# Reshaping a helical minibinder against a STAS/SEC14 domain

The surface this binder covers is a patch of helices and loops where tryptophans, phenylalanines, a methionine and a tyrosine lie among acidic side chains. It belongs to a STAS/SEC14 domain-containing protein from Candidatus Competibacteraceae.

Target sequence: MTISSQKIADRVYWITLSGLLTWAEFQNFLVQAETEKVFATGKIKFLLLLDEFTGWEPGEEWGDVSFFFKHDPDIEKIAVVGESCWRDDMQMFLFADYRQAEVKFFAETDLETARVWLMS

Starting minibinder, 92 residues: SPPLVRRTRAALARAARLIEEMKEVARRVIAEGNPRFGNAIAMLSLLIFVLSVLHDLLAEKLAKGEATEDDARIVEKQTSRYQRYADRVKAQ

Co-folded model of the target and the binder:
Amino acid sequence: MTISSQKIADRVYWITLSGLLTWAEFQNFLVQAETEKVFATGKIKFLLLLDEFTGWEPGEEWGDVSFFFKHDPDIEKIAVVGESCWRDDMQMFLFADYRQAEVKFFAETDLETARVWLMS
Amino acid sequence: SPPLVRRTRAALARAARLIEEMKEVARRVIAEGNPRFGNAIAMLSLLIFVLSVLHDLLAEKLAKGEATEDDARIVEKQTSRYQRYADRVKAQ
């Protein structure tokens, strides 16, 4: 399993990406979030932990970003925690700097700083 | 305003050129088949789609006379970011 999540507080989710993220697992995760009406609860925050993350499965399917545009107004903050080599790729994947949500990247050693920033 | 219209058209032209450049880079990476560049195929596909959407939205606003400085700035900024990524992939 390359993507998992848990709710850790009201409207706050911890998401872990591990290994090679496949398109199928990402789509299943998005369908689950829609089914559970995660985005209907108001503006949400999430921490995205890159745990031995090795990137995205090759494929042109990753060009389908309709989910991200649909839910942009429903997200307040995203904290990304991982190895610095993923900073630029994750900021592009999450549409940093032109979406409403504030997106910030933290090194693995700064996990507690990331949690504090996310809750502020 | 005429300066905003000129800026917006320039932003659209630059984005359109980069979209085509990224498609060409993606085709090259696919043809070379080197597995170490697999992330580039996924990422370029995402960036092509996103920039195409941003381009088309800005073009529509320009046509309606509704484009703002902030709209143009968003496209300019993302085009520059995606250009740097494409350049990194080409240098590999």

However plausible they look, the structures and binding effects here are computed, not measured. Each variant is built on the best design so far, called the template, and compared with it. Edits are always to the binder.

## Glycine for Ala42, glycine for Arg81, leucine for Tyr82

With glycine in place of both Ala42 and Arg81, and leucine in place of Tyr82, the predicted verdict is detrimental. In the template, Ala42 on helix 2 rests against the target's Trp56 and Trp62. On helix 3, Arg81 and Tyr82 both touch target Met92. The variant cannot be placed reliably on the target, and no single edit can be blamed.

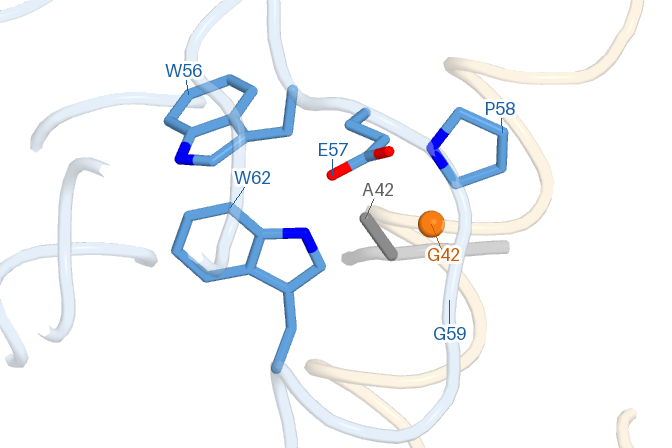
Glycine in place of Ala42 near target Trp56 and Trp62, with the old residue gray, the new one orange and the target's residues blue. Here and below, any dashes link polar atoms that lie close in one sampled model; the text goes by what most predictions agree on, which may be fewer bonds.

## Glutamine for Arg81

For glutamine in place of Arg81 alone, we'd expect weaker binding than the template's. Besides touching target Met92, the arginine forms a salt bridge with Asp97 and hydrogen-bonds to the backbone of Ala96. No dependable complex emerges with glutamine, suggesting that this acidic spot favors a positive charge.

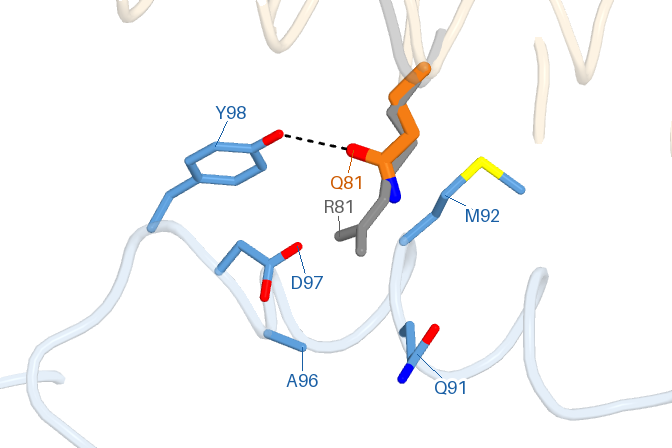
Glutamine in place of Arg81, near target Met92, Ala96 and Asp97.

## Lysine for Met43, isoleucine for Val50, alanine for Arg88

Putting lysine in place of Met43, isoleucine in place of Val50 and alanine in place of Arg88 yields a binder predicted to grip far less firmly. On the template's helix 2, Met43 meets target Trp56, Asp89 and Met92, and Val50 meets target Val65, Phe95 and Tyr98. Arg88 on helix 3 pairs with target Asp88. The variant's placement is uncertain. Burying a lysine could be costly, but the three effects cannot be separated.

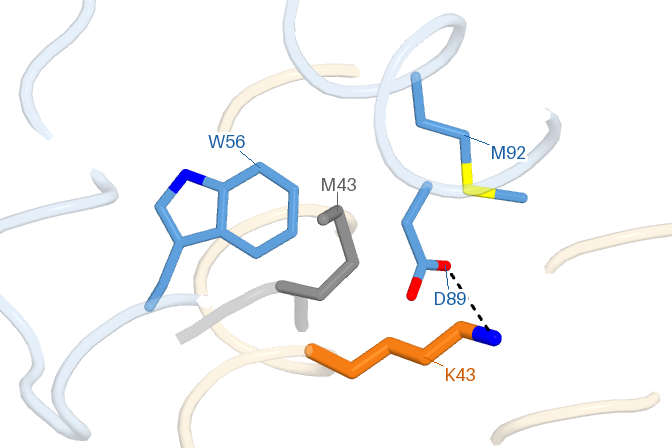
Lysine in place of Met43, near target Trp56, Asp89 and Met92.

## Histidine for Leu46

Histidine in place of Leu46 comes out as beneficial in the predictions. The leucine, on helix 2, lies against target Val65, Phe93 and Phe95. Histidine keeps those contacts, adds target Phe68, and hydrogen-bonds to the target backbone at Trp62 and Phe93. Its ring seems to fill a greasy pocket while satisfying polar groups that leucine cannot. This variant becomes the template.

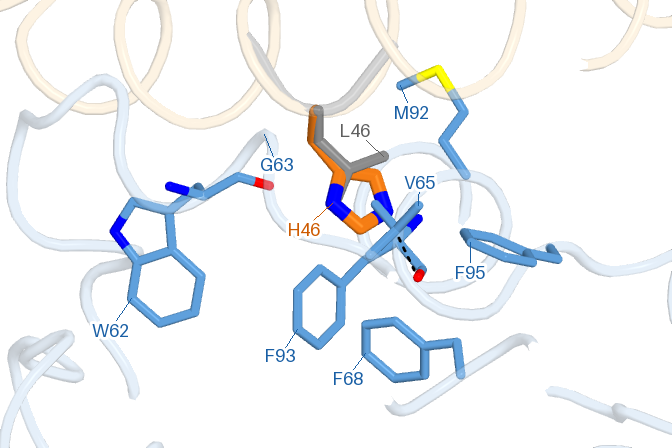
Histidine in place of Leu46, among target Trp62, Val65, Phe68 and Phe93.

## Glutamate for Asp70

With glutamate in place of Asp70, we'd expect binding on par with the template's. Neither acid makes lasting contact with the target from this helix 3 position, which probably explains the tie. Asp70 stays.

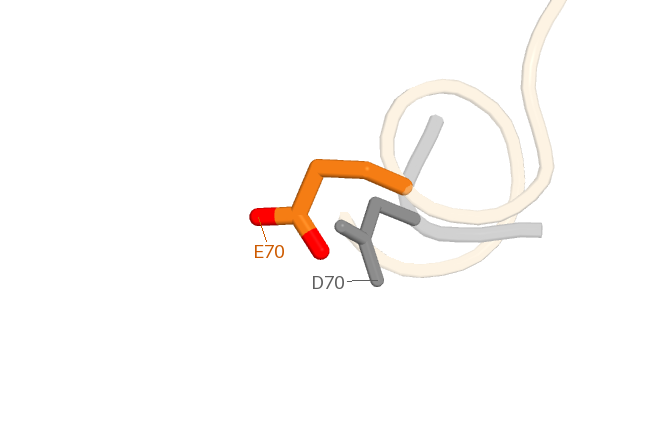
Glutamate in place of Asp70, with no target residue close enough to draw.

## Tyrosine for Ala42

Tyrosine in place of Ala42 yields a binder with a much looser predicted grip. The alanine's methyl group sits against target Trp62, and the variant finds no convincing way to dock. There is probably no room for a large ring.

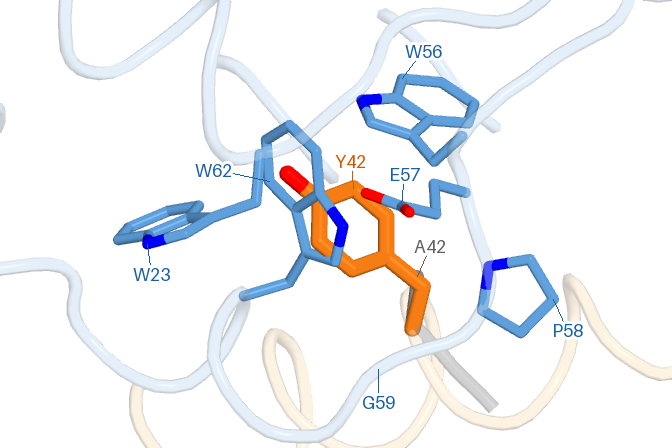
Tyrosine in place of Ala42, laid onto the template's pose near target Trp56 and Trp62.

## Glutamine for Leu47

The computed verdict on glutamine in place of Leu47 is strongly detrimental. From helix 2, the leucine presses on target Met92, while the variant has no reliable bound structure. A polar amide is likely a poor partner for that oily side chain.

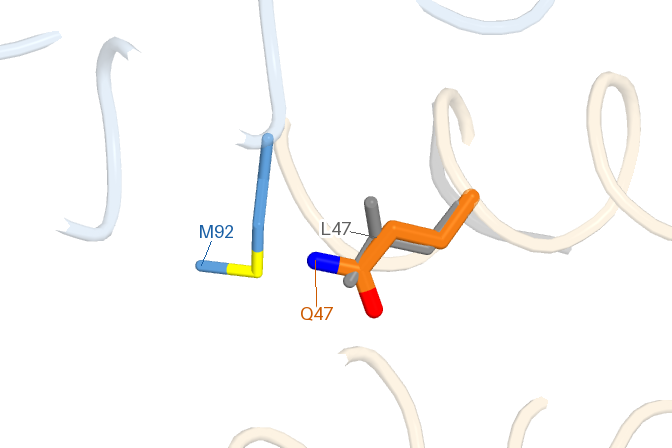
Glutamine in place of Leu47, beside target Met92.

## Arginine for Ile74

For arginine in place of Ile74, we'd expect far stronger binding than the template's. The isoleucine on helix 3 simply leans on target Tyr98. Arginine does so too, and also hydrogen-bonds to that residue's backbone, so its long stem and polar tip both appear useful.

Elsewhere, binder Val50 and Leu54 gain contact with target Phe69, and binder His46 trades packing against target Phe95 for Trp62. The edit is carried forward.

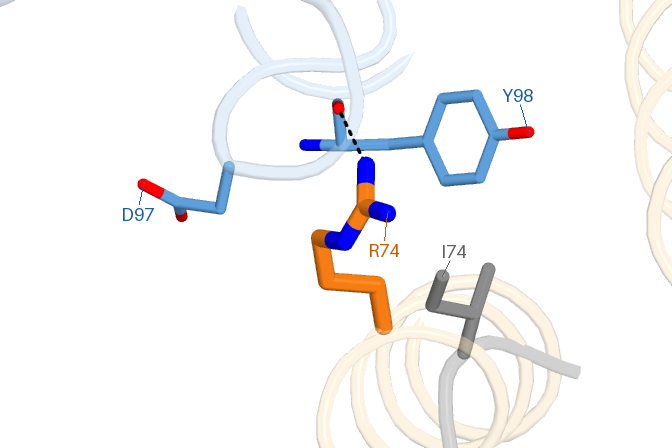
Arginine in place of Ile74, near target Asp97 and Tyr98.

## Alanine for Tyr82

Alanine in place of Tyr82 gives a binder modelled to hold on far less firmly. In the current template, the tyrosine both covers target Met92 and hydrogen-bonds to its backbone. Alanine, apparently too short to reach, keeps no stable contact. Binder Ile30 also loses target Glu60, and binder Val50 loses target Phe69.

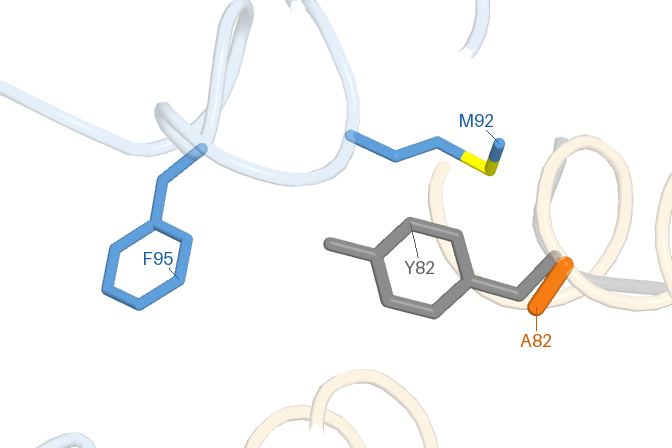
Alanine in place of Tyr82, near target Met92 and Phe95.

## Methionine for Val50

Methionine in place of Val50 is predicted to be highly detrimental. It retains the valine's contacts with target Val65, Phe69 and Phe95 and adds Phe68. However, binder Leu54 swaps target Phe69 for Phe95, binder Ile30 leaves target Glu60, and binder Tyr82 loses its hydrogen bond. The longer side chain may gain its extra contact by pushing the rest of the interface out of place.

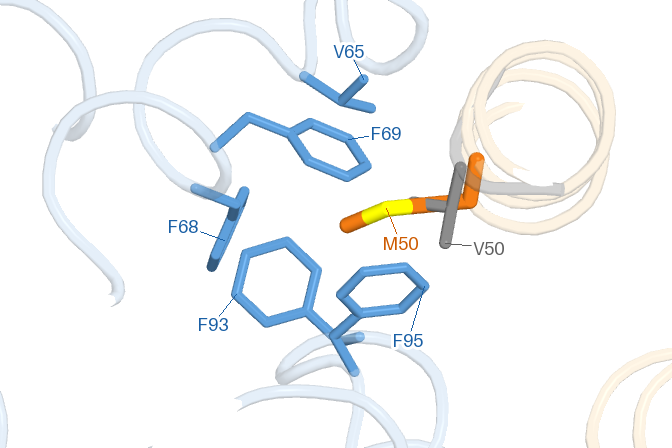
Methionine in place of Val50, among target Val65, Phe68, Phe69 and Phe95.

## Alanine for Gly38

With alanine in place of Gly38, expected binding is about the same as the template's. This loop glycine only grazes target Pro58. Alanine makes fuller contact, and binder Ala42 picks up target Trp56, but these gains seem too small to matter. The template keeps glycine.

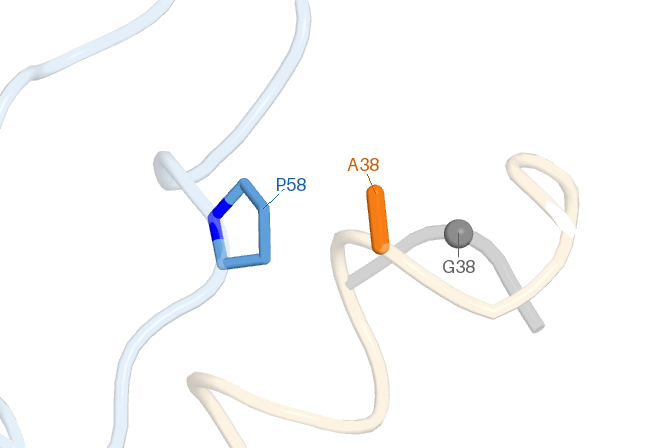
Alanine in place of Gly38, beside target Pro58.

## Glutamine for Asn39

Glutamine in place of Asn39 yields a binder predicted to grip about as firmly as the template. Both amides hydrogen-bond from helix 2 to the backbone of target Trp56. Glutamine adds a backbone bond to target Thr54 and rests against Gly55 instead of Trp56. Gain and loss may cancel, and the edit is not kept.

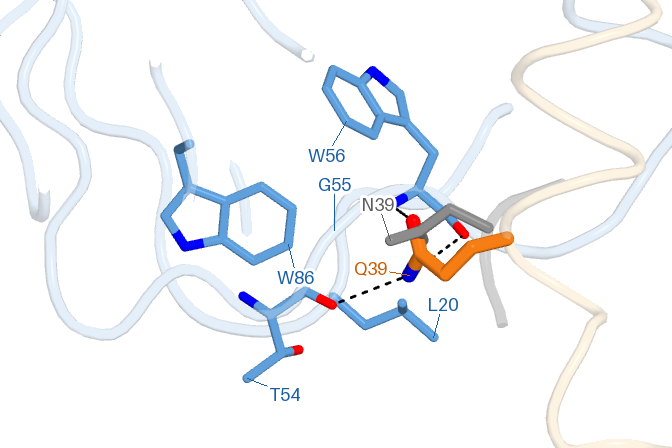
Glutamine in place of Asn39, near target Thr54, Gly55 and Trp56.

## Arginine for His46

For arginine in place of His46, the modelled verdict is strongly detrimental. Arginine preserves both backbone hydrogen bonds, but touches target Phe95 instead of Phe68. Its neighbors shift as well: binder Met43 loses target Asp89, while binder Phe49 and Val50 exchange target Gly63 and Val65 for Phe69 and Tyr98, respectively. The pocket seems to suit a compact ring much better than a long, charged chain.

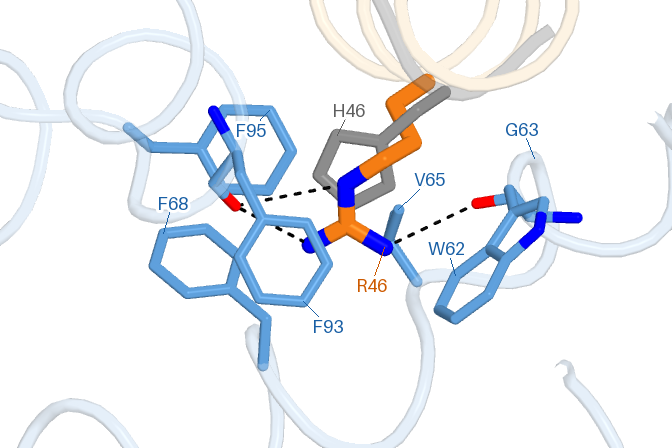
Arginine in place of His46, among target Trp62, Phe68, Phe93 and Phe95.

## Methionine for Gln78

We'd expect methionine in place of Gln78 to leave binding roughly level with the template's. The glutamine on helix 3 touches target Phe95 and Tyr98 and hydrogen-bonds to the backbone of Ala96. Methionine keeps both aromatic contacts and adds target Asp97, but neither it nor binder Arg81 bonds to Ala96. Extra packing may offset the lost bonds, and the template is unchanged.

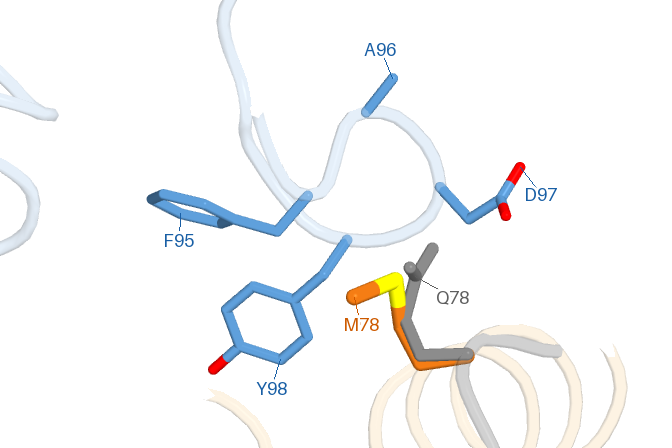
Methionine in place of Gln78, near target Phe95, Ala96, Asp97 and Tyr98.

## Leucine for Ala26, isoleucine for Leu54, leucine for Gln78

Leucine in place of Ala26, isoleucine in place of Leu54 and leucine in place of Gln78 together yield a binder predicted to grip more firmly. On helix 1, Leu26 just brushes target Glu60, where alanine had no lasting contact. On helix 2, Ile54 keeps the leucine's partners, target Phe69 and Tyr98. Leu78 lies against target Phe95, Asp97 and Tyr98, giving up glutamine's bond to Ala96.

Binder Arg81 loses its bond to target Ala96 too, but binder Arg74 gains one to the backbone of target Arg99. Binder Ala42 and Val75 also gain contacts with target Trp56 and Tyr98, respectively. The fit may be snugger overall, though no one edit can take the credit. All three enter the template.

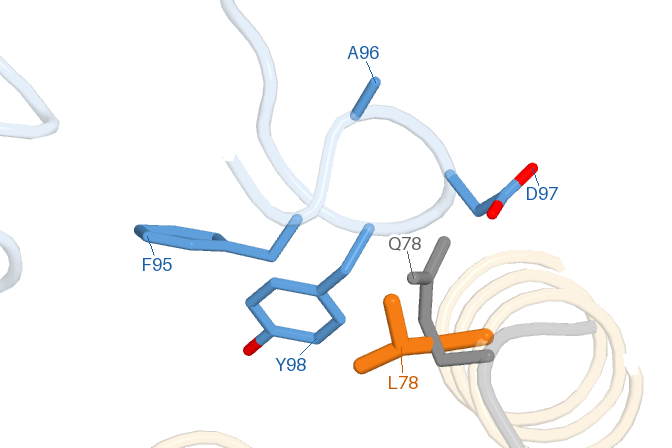
Leucine in place of Gln78, near target Phe95, Asp97 and Tyr98.

## Tyrosine for Ile54

Tyrosine in place of Ile54 is computed to be detrimental. It keeps contact with target Phe69 and Tyr98, adds Phe95, and hydrogen-bonds to the Tyr98 backbone. Binder Lys77 reaches target Tyr98, and binder Arg81 regains its bond to target Ala96.

Meanwhile, binder Arg74 loses both of its bonds to the target backbone, and binder Met43 loses target Met92. The bulky ring may displace interactions worth more than those it adds, and Ile54 stays.

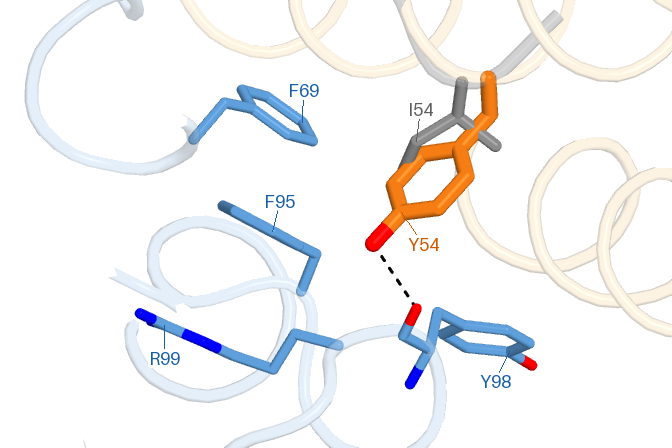
Tyrosine in place of Ile54, near target Phe69, Phe95, Tyr98 and Arg99.

## What this target wants from a binder

The best design overall carries Leu26, His46, Ile54, Arg74 and Leu78. It has a confidently modelled interface and is predicted to bind far better than the start.

Final sequence: SPPLVRRTRAALARAARLIEEMKEVLRRVIAEGNPRFGNAIAMLSHLIFVLSVIHDLLAEKLAKGEATEDDARRVEKLTSRYQRYADRVKAQ

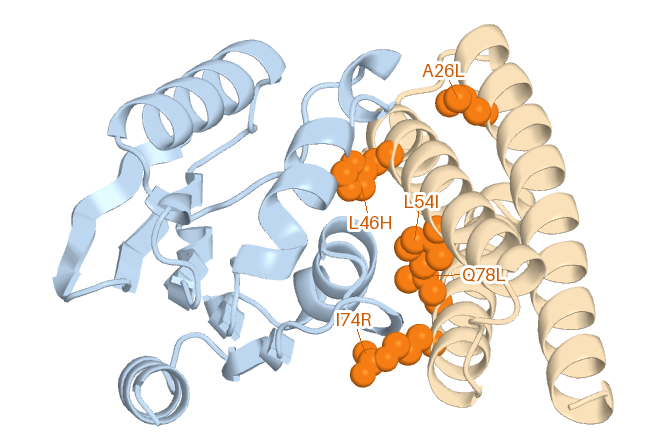
The final complex, with the target pale blue, the binder pale orange and side chains that differ from the start as orange spheres.

The predictions favor close nonpolar packing combined with hydrogen bonds to the target's backbone. On binder helix 2, that means histidine at 46 in the aromatic pocket, a small alanine at 42, a nonpolar leucine at 47, and compact, branched side chains at 50 and 54. Met43 adds packing, though it is never edited alone, and either amide serves at 39.

On helix 3, they favor Arg74 reaching the backbone of target Tyr98 and Arg99, Arg81 pairing with target Asp88 and Asp97, and Tyr82 holding target Met92. The binder's leucines at 26 and 78 are supported only as a set with Ile54.

The things to avoid are bulk at binder positions 42, 50 and 54, a long charged chain at 46, a polar one at 47, and the loss of Arg81's charge or Tyr82's ring. In these models, an added contact can be a poor trade when it disturbs those around it.